# Fitting a minibinder to the lectin CSL2

A phenylalanine stands out on one strand of the SUEL-type lectin domain of CSL2, an L-rhamnose-binding lectin from Oncorhynchus keta. It offers our 63-residue minibinder both a backbone to pair with and an aromatic ring to cover.

Target sequence: TRVVTCDNGENVQFLICDSGVIFIERALYGRTDGTTCKEGRPANQLTNTQCSQTGTLEVLSHRCNGKQVCEVNTEVFRTSDPCVGIYKYLETTYTCL

Starting binder: QQQQQQQQQQGGGATGMTLSKKKYKPSPEMIEQMRLLKETTDPADKRAIVRRIMELLAEAAAQ

Predicted starting complex, target first:
């Protein structure tokens, strides 16, 4: 399952397994296209589409793996900015084991 | 109408969502359900708890 959350300072991502537990397969904090989370943003915040934080998968996995419900504030990823001036999002792919 | 034919749903029931912190304030019931989920071991009971959590989150998202 894929979930995308725009990092606007207010958004929280919830990952939920109706049965089983969370296993994070992929995690991106950054931007890989010009259309995701673009609404209301100046074009110059969308131009770098090769923006990806190192370590995002490890952080998200440590917080969520093994849980059935995980609450993730996207602000936790802001401490390591992979591309200054670009509007970022958290894109998570996970499954329930 | 529950065709599960193609779902790659061996992970079953995976649901993600986004809420704004302005809209989401955990109710006493949400706090209790999260606590119960940690202590519960029976799979059917866990599923019921998670379903109630999903309902509470969906209600918060609709506000």
């Amino acid at each position: 399952t894929r979930v995308v959350t725009c990092d606007n300072g207010e958004n929280v991502q919830f990952l939920i397994c109706d049965s089983g537990v969370i296993f994070i397969e992929r995690a991106l904090y950054g931007r890989t296209d010009g259309t995701t989370c673009k609404e209301g943003r100046p074009a110059n915040q969308l131009t770098n589409t090769q923006c990806s934080q190192t370590g995002t998968l490890e952080v998200l996995s440590h917080r969520c793996n093994g849980k059935q419900v995980c609450e993730v504030n996207t602000e936790v990823f802001r401490t390591s900015d992979p591309c200054v001036g670009i509007y970022k999002y958290l894109e998570t792919t996970y499954t329930c084991l | 109408q529950q065709q599960q034919q193609q779902q790659q749903q061996q992970g079953g029931g995976a649901t993600g969502m986004t809420l704004s912190k302005k809209k989401y304030k955990p109710s006493p019931e949400m706090i209790e359900q999260m606590r119960l989920l940690k202590e519960t071991t029976d799979p059917a009971d866990k599923r019921a708890i998670v379903r109630r959590i999903m309902e509470l989150l969906a209600e918060a998202a609709a506000q």

Every structure here is predicted, and each binding outcome is computed from its interface rather than measured.

That phenylalanine is target F14, and binder L19, Y24 and L57 gather around it. The binder's second strand and its flanking loops form backbone hydrogen bonds with target E10, V12, F14, I16 and D18, while two binder helices rest against target Q68 and V69. Each variant is built on, and compared with, the baseline, meaning the best design so far.

## The pairing strand

G16A, in the binder's second strand, is predicted to boost binding. The glycine only grazes target V3, F14 and Y94, whereas alanine sets its methyl group against V3. Filling that space and stiffening the strand may both contribute, although binder R47 loses contact with target S19. A16 joins the baseline.

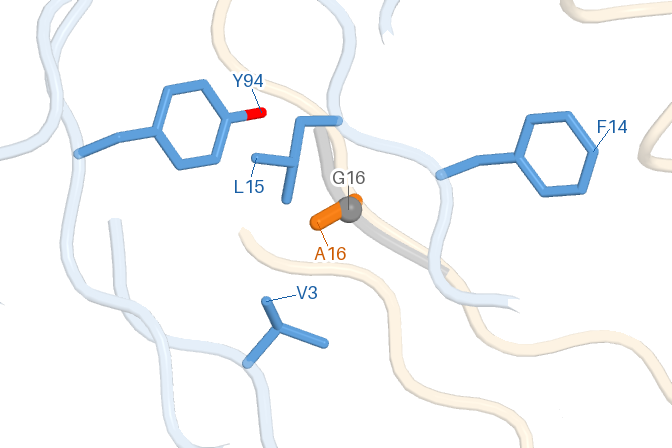
G16A, with the old side chain in gray, the new one in orange and target V3, F14, L15 and Y94 in blue. Here and below, any dashes link polar atoms that lie close in one sampled model; only those that persist from model to model count as bonds in the text.

Next door, T15I leaves predicted binding unchanged. Threonine and isoleucine both hydrogen-bond to target I16 and Y94 through their backbone, which may explain why the side chain matters little. The binder's N-terminus gains contact with target T35, and binder K21 stops leaning on target E10. The baseline keeps T15.

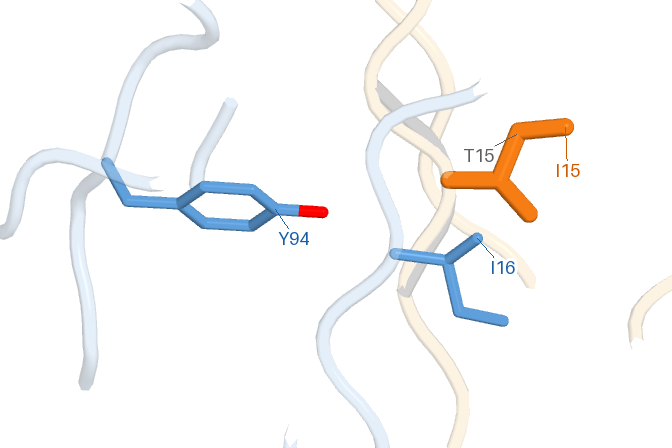
T15I beside target I16 and Y94.

T15V+M17I ranks higher. Binder position 15 keeps its backbone bonds to target I16 and Y94, position 17 still pairs with target F14, and binder S20 now settles against target E10. Valine and isoleucine branch at the beta carbon, a shape that favors strands, so the pair may steady this segment. Neither can be credited alone, and both are carried forward.

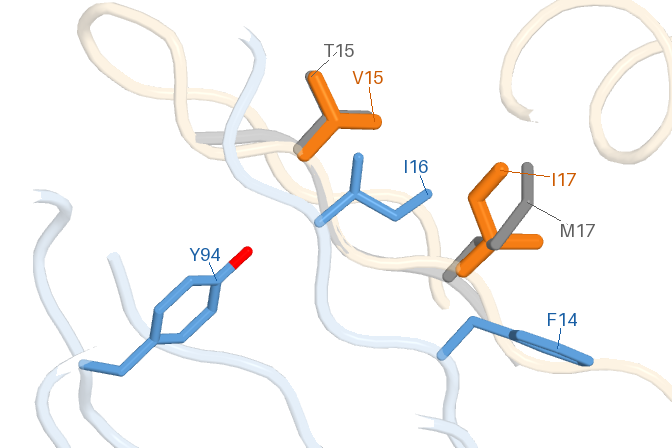
T15V+M17I alongside target F14, I16 and Y94.

## The second helix and the strand beside it

With K46R, in the binder's second helix, predicted affinity stays about the same. Lysine rests against target Q68, while arginine hydrogen-bonds to it, apparently an even trade. New hydrogen bonds from binder Q4 and Q9 to target N8 and R2 bring no net benefit, and the mutation is set aside.

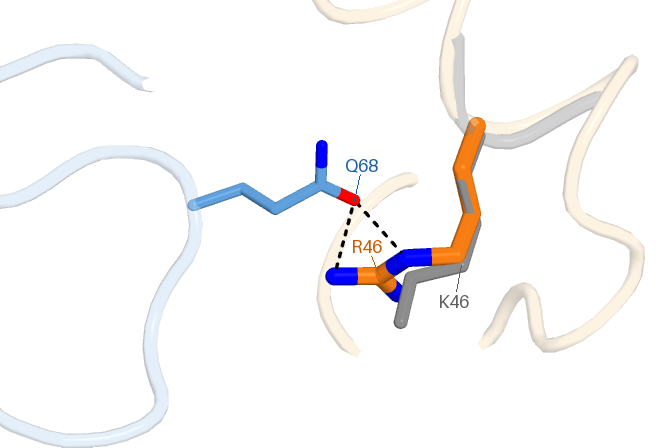
K46R next to target Q68.

S20H+L57K is expected to hurt badly. In the baseline, binder S20 hydrogen-bonds to target E10, and binder L57 covers target F14 and I16. The variant cannot be placed reliably on the target, so its contacts are unknown. A charged lysine would plausibly be costly on that hydrophobic patch, but histidine may also fit poorly where the small serine sits. Both are dropped.

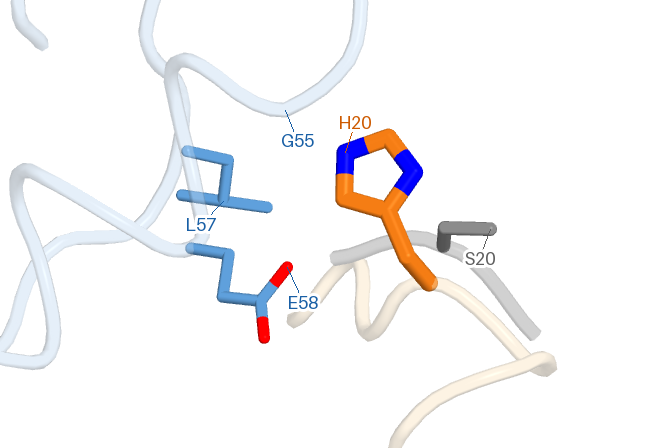
S20H, with the old binder laid onto the new pose and the target's G55, L57 and E58 drawn.

V15I+I17M+K46R+M54F ranks about level with the baseline. The strand's backbone bonds survive, and binder R46 again hydrogen-bonds to target Q68. At binder position 54, phenylalanine largely gives up methionine's contact with target I16. Binder R47 gains a salt bridge to target D18, while binder S20 eases away from target E10. Gains and losses may cancel, and the set is not adopted.

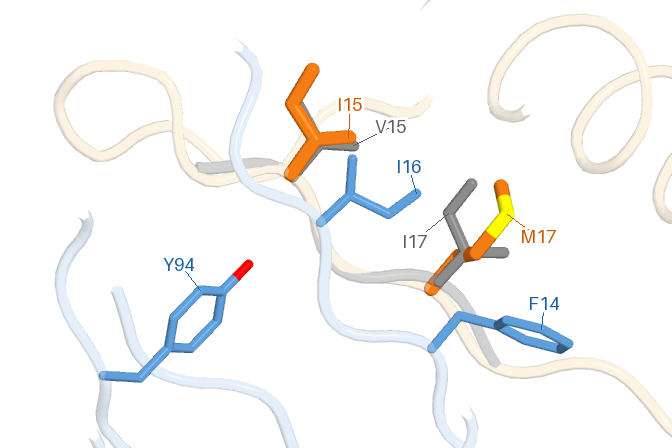
V15I and I17M with target F14, I16 and Y94.

M54I is expected to help slightly. Both side chains reach from the binder's second helix to target I16, so the contacts do not explain the gain. Isoleucine is less flexible than methionine and might make the same hydrophobic contact at a smaller cost in freedom of movement. I54 enters the baseline.

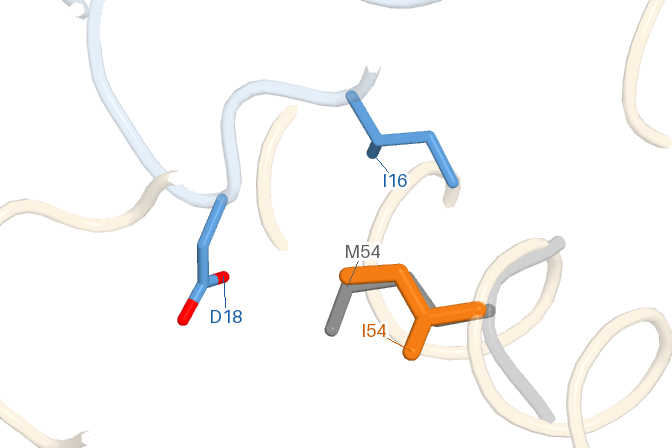
M54I near target I16 and D18.

On this new background, K46R again makes no appreciable difference to predicted binding. Here the lysine already hydrogen-bonds to target Q68 and lies against it, and arginine keeps only the hydrogen bond. Binder Q9 also reaches the backbone of target R2. Either long, positive side chain seems adequate, and K46 stays.

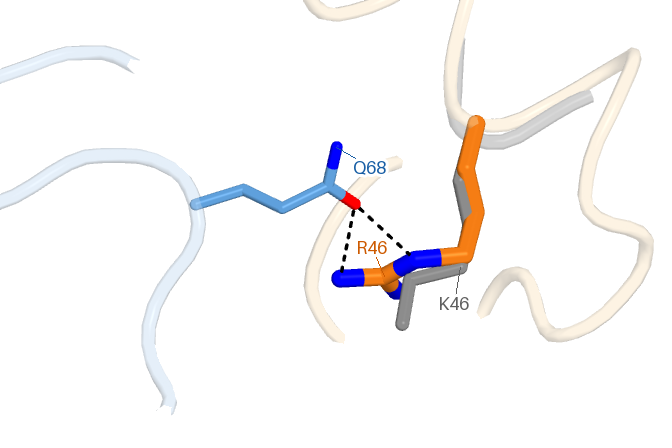
K46R and its target neighbor Q68.

## The first strand and the face of the second helix

Q7V, in the binder's glutamine-rich first strand, is predicted to be neutral. Neither residue holds a steady contact with the target. Nearby, binder Q6 and Q8 gain hydrogen bonds to the backbone of target V4 and R2, and binder Q10 meets target T1, but binder Y24 leaves target F14. The baseline remains as it is.

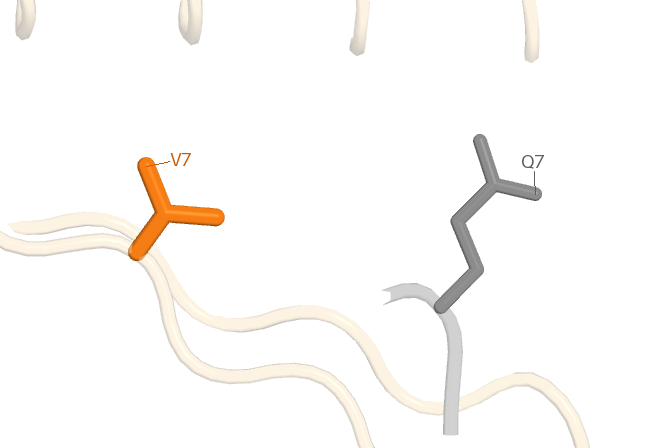
Q7V, with the old binder laid onto the new pose and no target residue close enough to draw.

V50F is predicted to diminish binding sharply. Valine in this helix position touches target Q68, and phenylalanine extends that contact to target D18 and V69. Elsewhere, however, binder K22 loses its salt bridge to target E10, and binder Y24 and L37 come away from target F14 and V69, respectively. The ring probably acts as a wedge, gaining local contact at the expense of the wider fit. It is discarded.

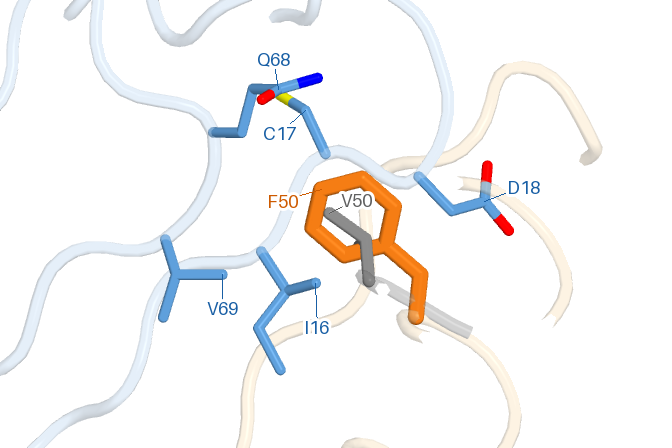
V50F among target I16, C17, D18, Q68 and V69.

With V50A+A60V, predicted binding is slightly improved. Binder A50 sits against target D18, where valine leans on Q68, and binder position 60 has no lasting target contact before or after. A smaller residue at 50 may let the helix seat more comfortably, consistent with the phenylalanine result, though an indirect effect of V60 cannot be excluded. Both mutations are kept.

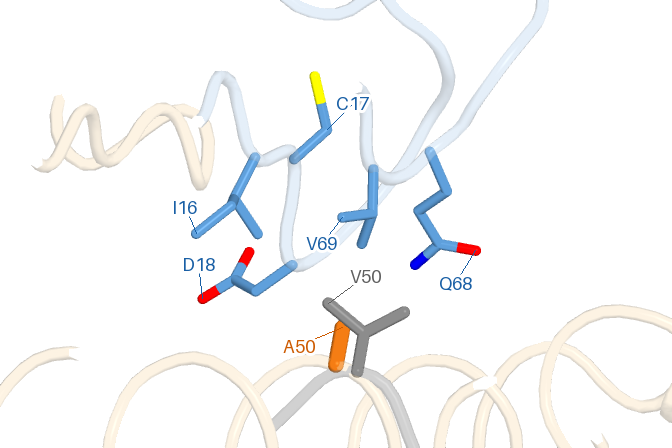
V50A among target I16, C17, D18, Q68 and V69.

Predicted affinity is slightly higher for Q7V+Q9I+Q10G+K46R. Binder positions 7 and 9 still make no steady target contact, and G10 only skims target T1. Binder R46 keeps lysine's contact with target Q68 and adds a hydrogen bond. Meanwhile, the unmutated binder Q4 settles onto target V4 and T5 and bonds to the backbone of target C6.

Q7V and K46R are each neutral on earlier baselines, so the gain may come from the other mutations or from the combination, perhaps by repositioning the N-terminus. All four are carried forward.

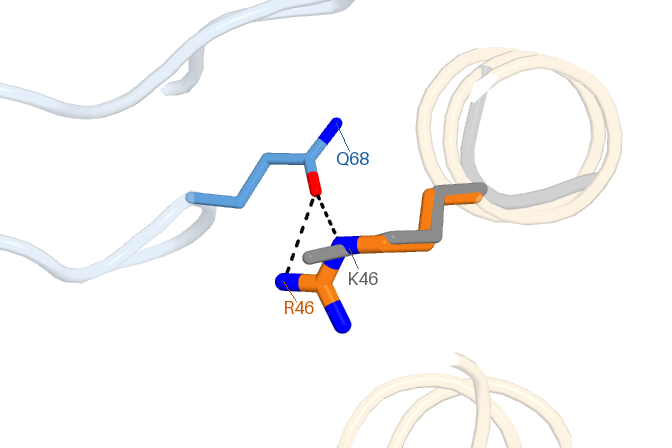
The K46R mutation of this variant beside target Q68.

## The N-terminal segment and the contact with target I16

Q1I+I54L ranks far lower. Binder Q1 brushes target R2, D33, T35 and T36, whereas I1 lies loosely by target E39. Binder Q2 and Q3 gain backbone bonds to E39, and binder Q4 trades packing against target V4 for a hydrogen bond. In the helix, L54 scarcely reaches target I16, and binder R47 and A50 lose contact with target D18.

Leucine's different branching may unseat the helix. Yet F54 also loosens the I16 contact in a variant that holds its rank, so that loss alone is an incomplete explanation, and Q1I may share the blame. Neither mutation is retained.

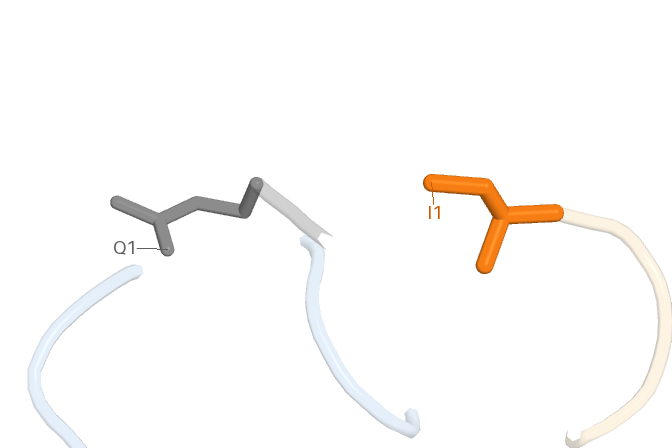
Q1I, with the old binder laid onto the new pose and no target residue near enough to show.

Predicted binding is unchanged by Q5N+Q8V. Valine at binder position 8 lies against target V3 just as glutamine does, and position 5 gives up only a faint contact with target V4. Binder Q2 gains bonds to target N8 and E39 while binder Q4 loses contacts with target V4, T5 and N11, suggesting an exchange between similarly useful arrangements. The pair is left out.

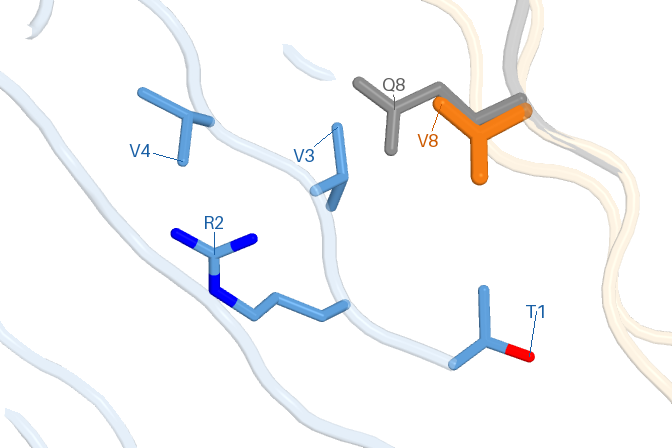
Q8V beside target T1, R2, V3 and V4.

Q3T is expected to neither help nor hurt. Binder Q3 hydrogen-bonds to the backbone of target T35 and C37, while the shorter threonine finds no stable partner. Binder Q2 appears to compensate by engaging target T35, T36 and C37, although binder Q4 slips off target V4. The baseline keeps Q3.

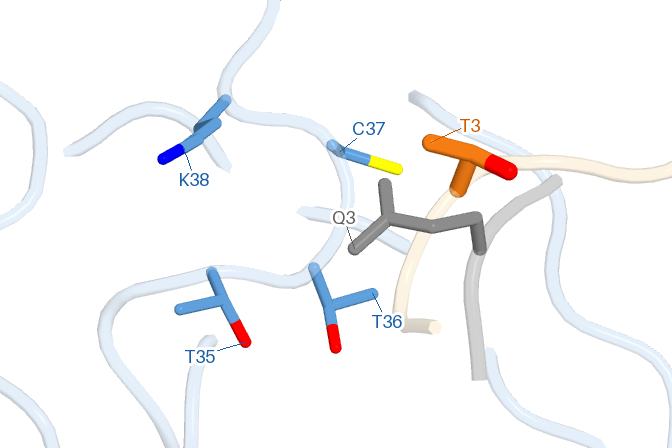
Q3T near target T35, T36, C37 and K38.

## The whole interface

The best design overall carries Q7V+Q9I+Q10G+T15V+G16A+M17I+K46R+V50A+M54I+A60V. It ranks far higher than the starting binder, and its interface is predicted with confidence.

Final binder: QQQQQQVQIGGGGAVAITLSKKKYKPSPEMIEQMRLLKETTDPADRRAIARRIIELLAEVAAQ

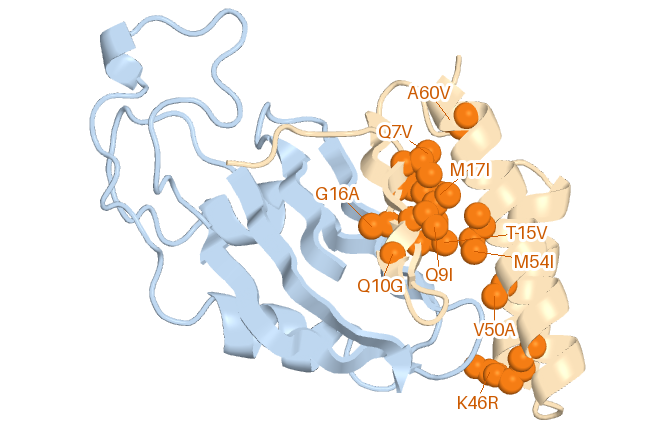
The whole final complex, with the target in pale blue, the binder in pale orange and side chains that differ from the start as orange spheres.

The predictions favor a binder whose residues 13 to 21 pair with the target backbone from D18 back to E10. Within that stretch, they prefer alanine to glycine at 16, facing target V3, and they favor valine at 15 together with isoleucine at 17. Polar binder residues secure one end: S20 and K22 engage target E10, and K21 forms a salt bridge with target E75.

Beside the strand, the favored design is hydrophobic, with binder L19, Y24 and L57 on target F14, binder I54 on target I16, and binder M34, L37 and I53 on target V69. Binder position 50 suits a small side chain, position 46 accepts lysine or arginine against target Q68, and binder R51 supplies a positive partner for target D18. N-terminal contacts often rearrange with little predicted effect.

The clearest thing to avoid is a bulky ring at binder position 50. The predictions also strongly disfavor S20H+L57K and Q1I+I54L. Although neither pair isolates a cause, both argue for care with the side chains covering target F14 and I16.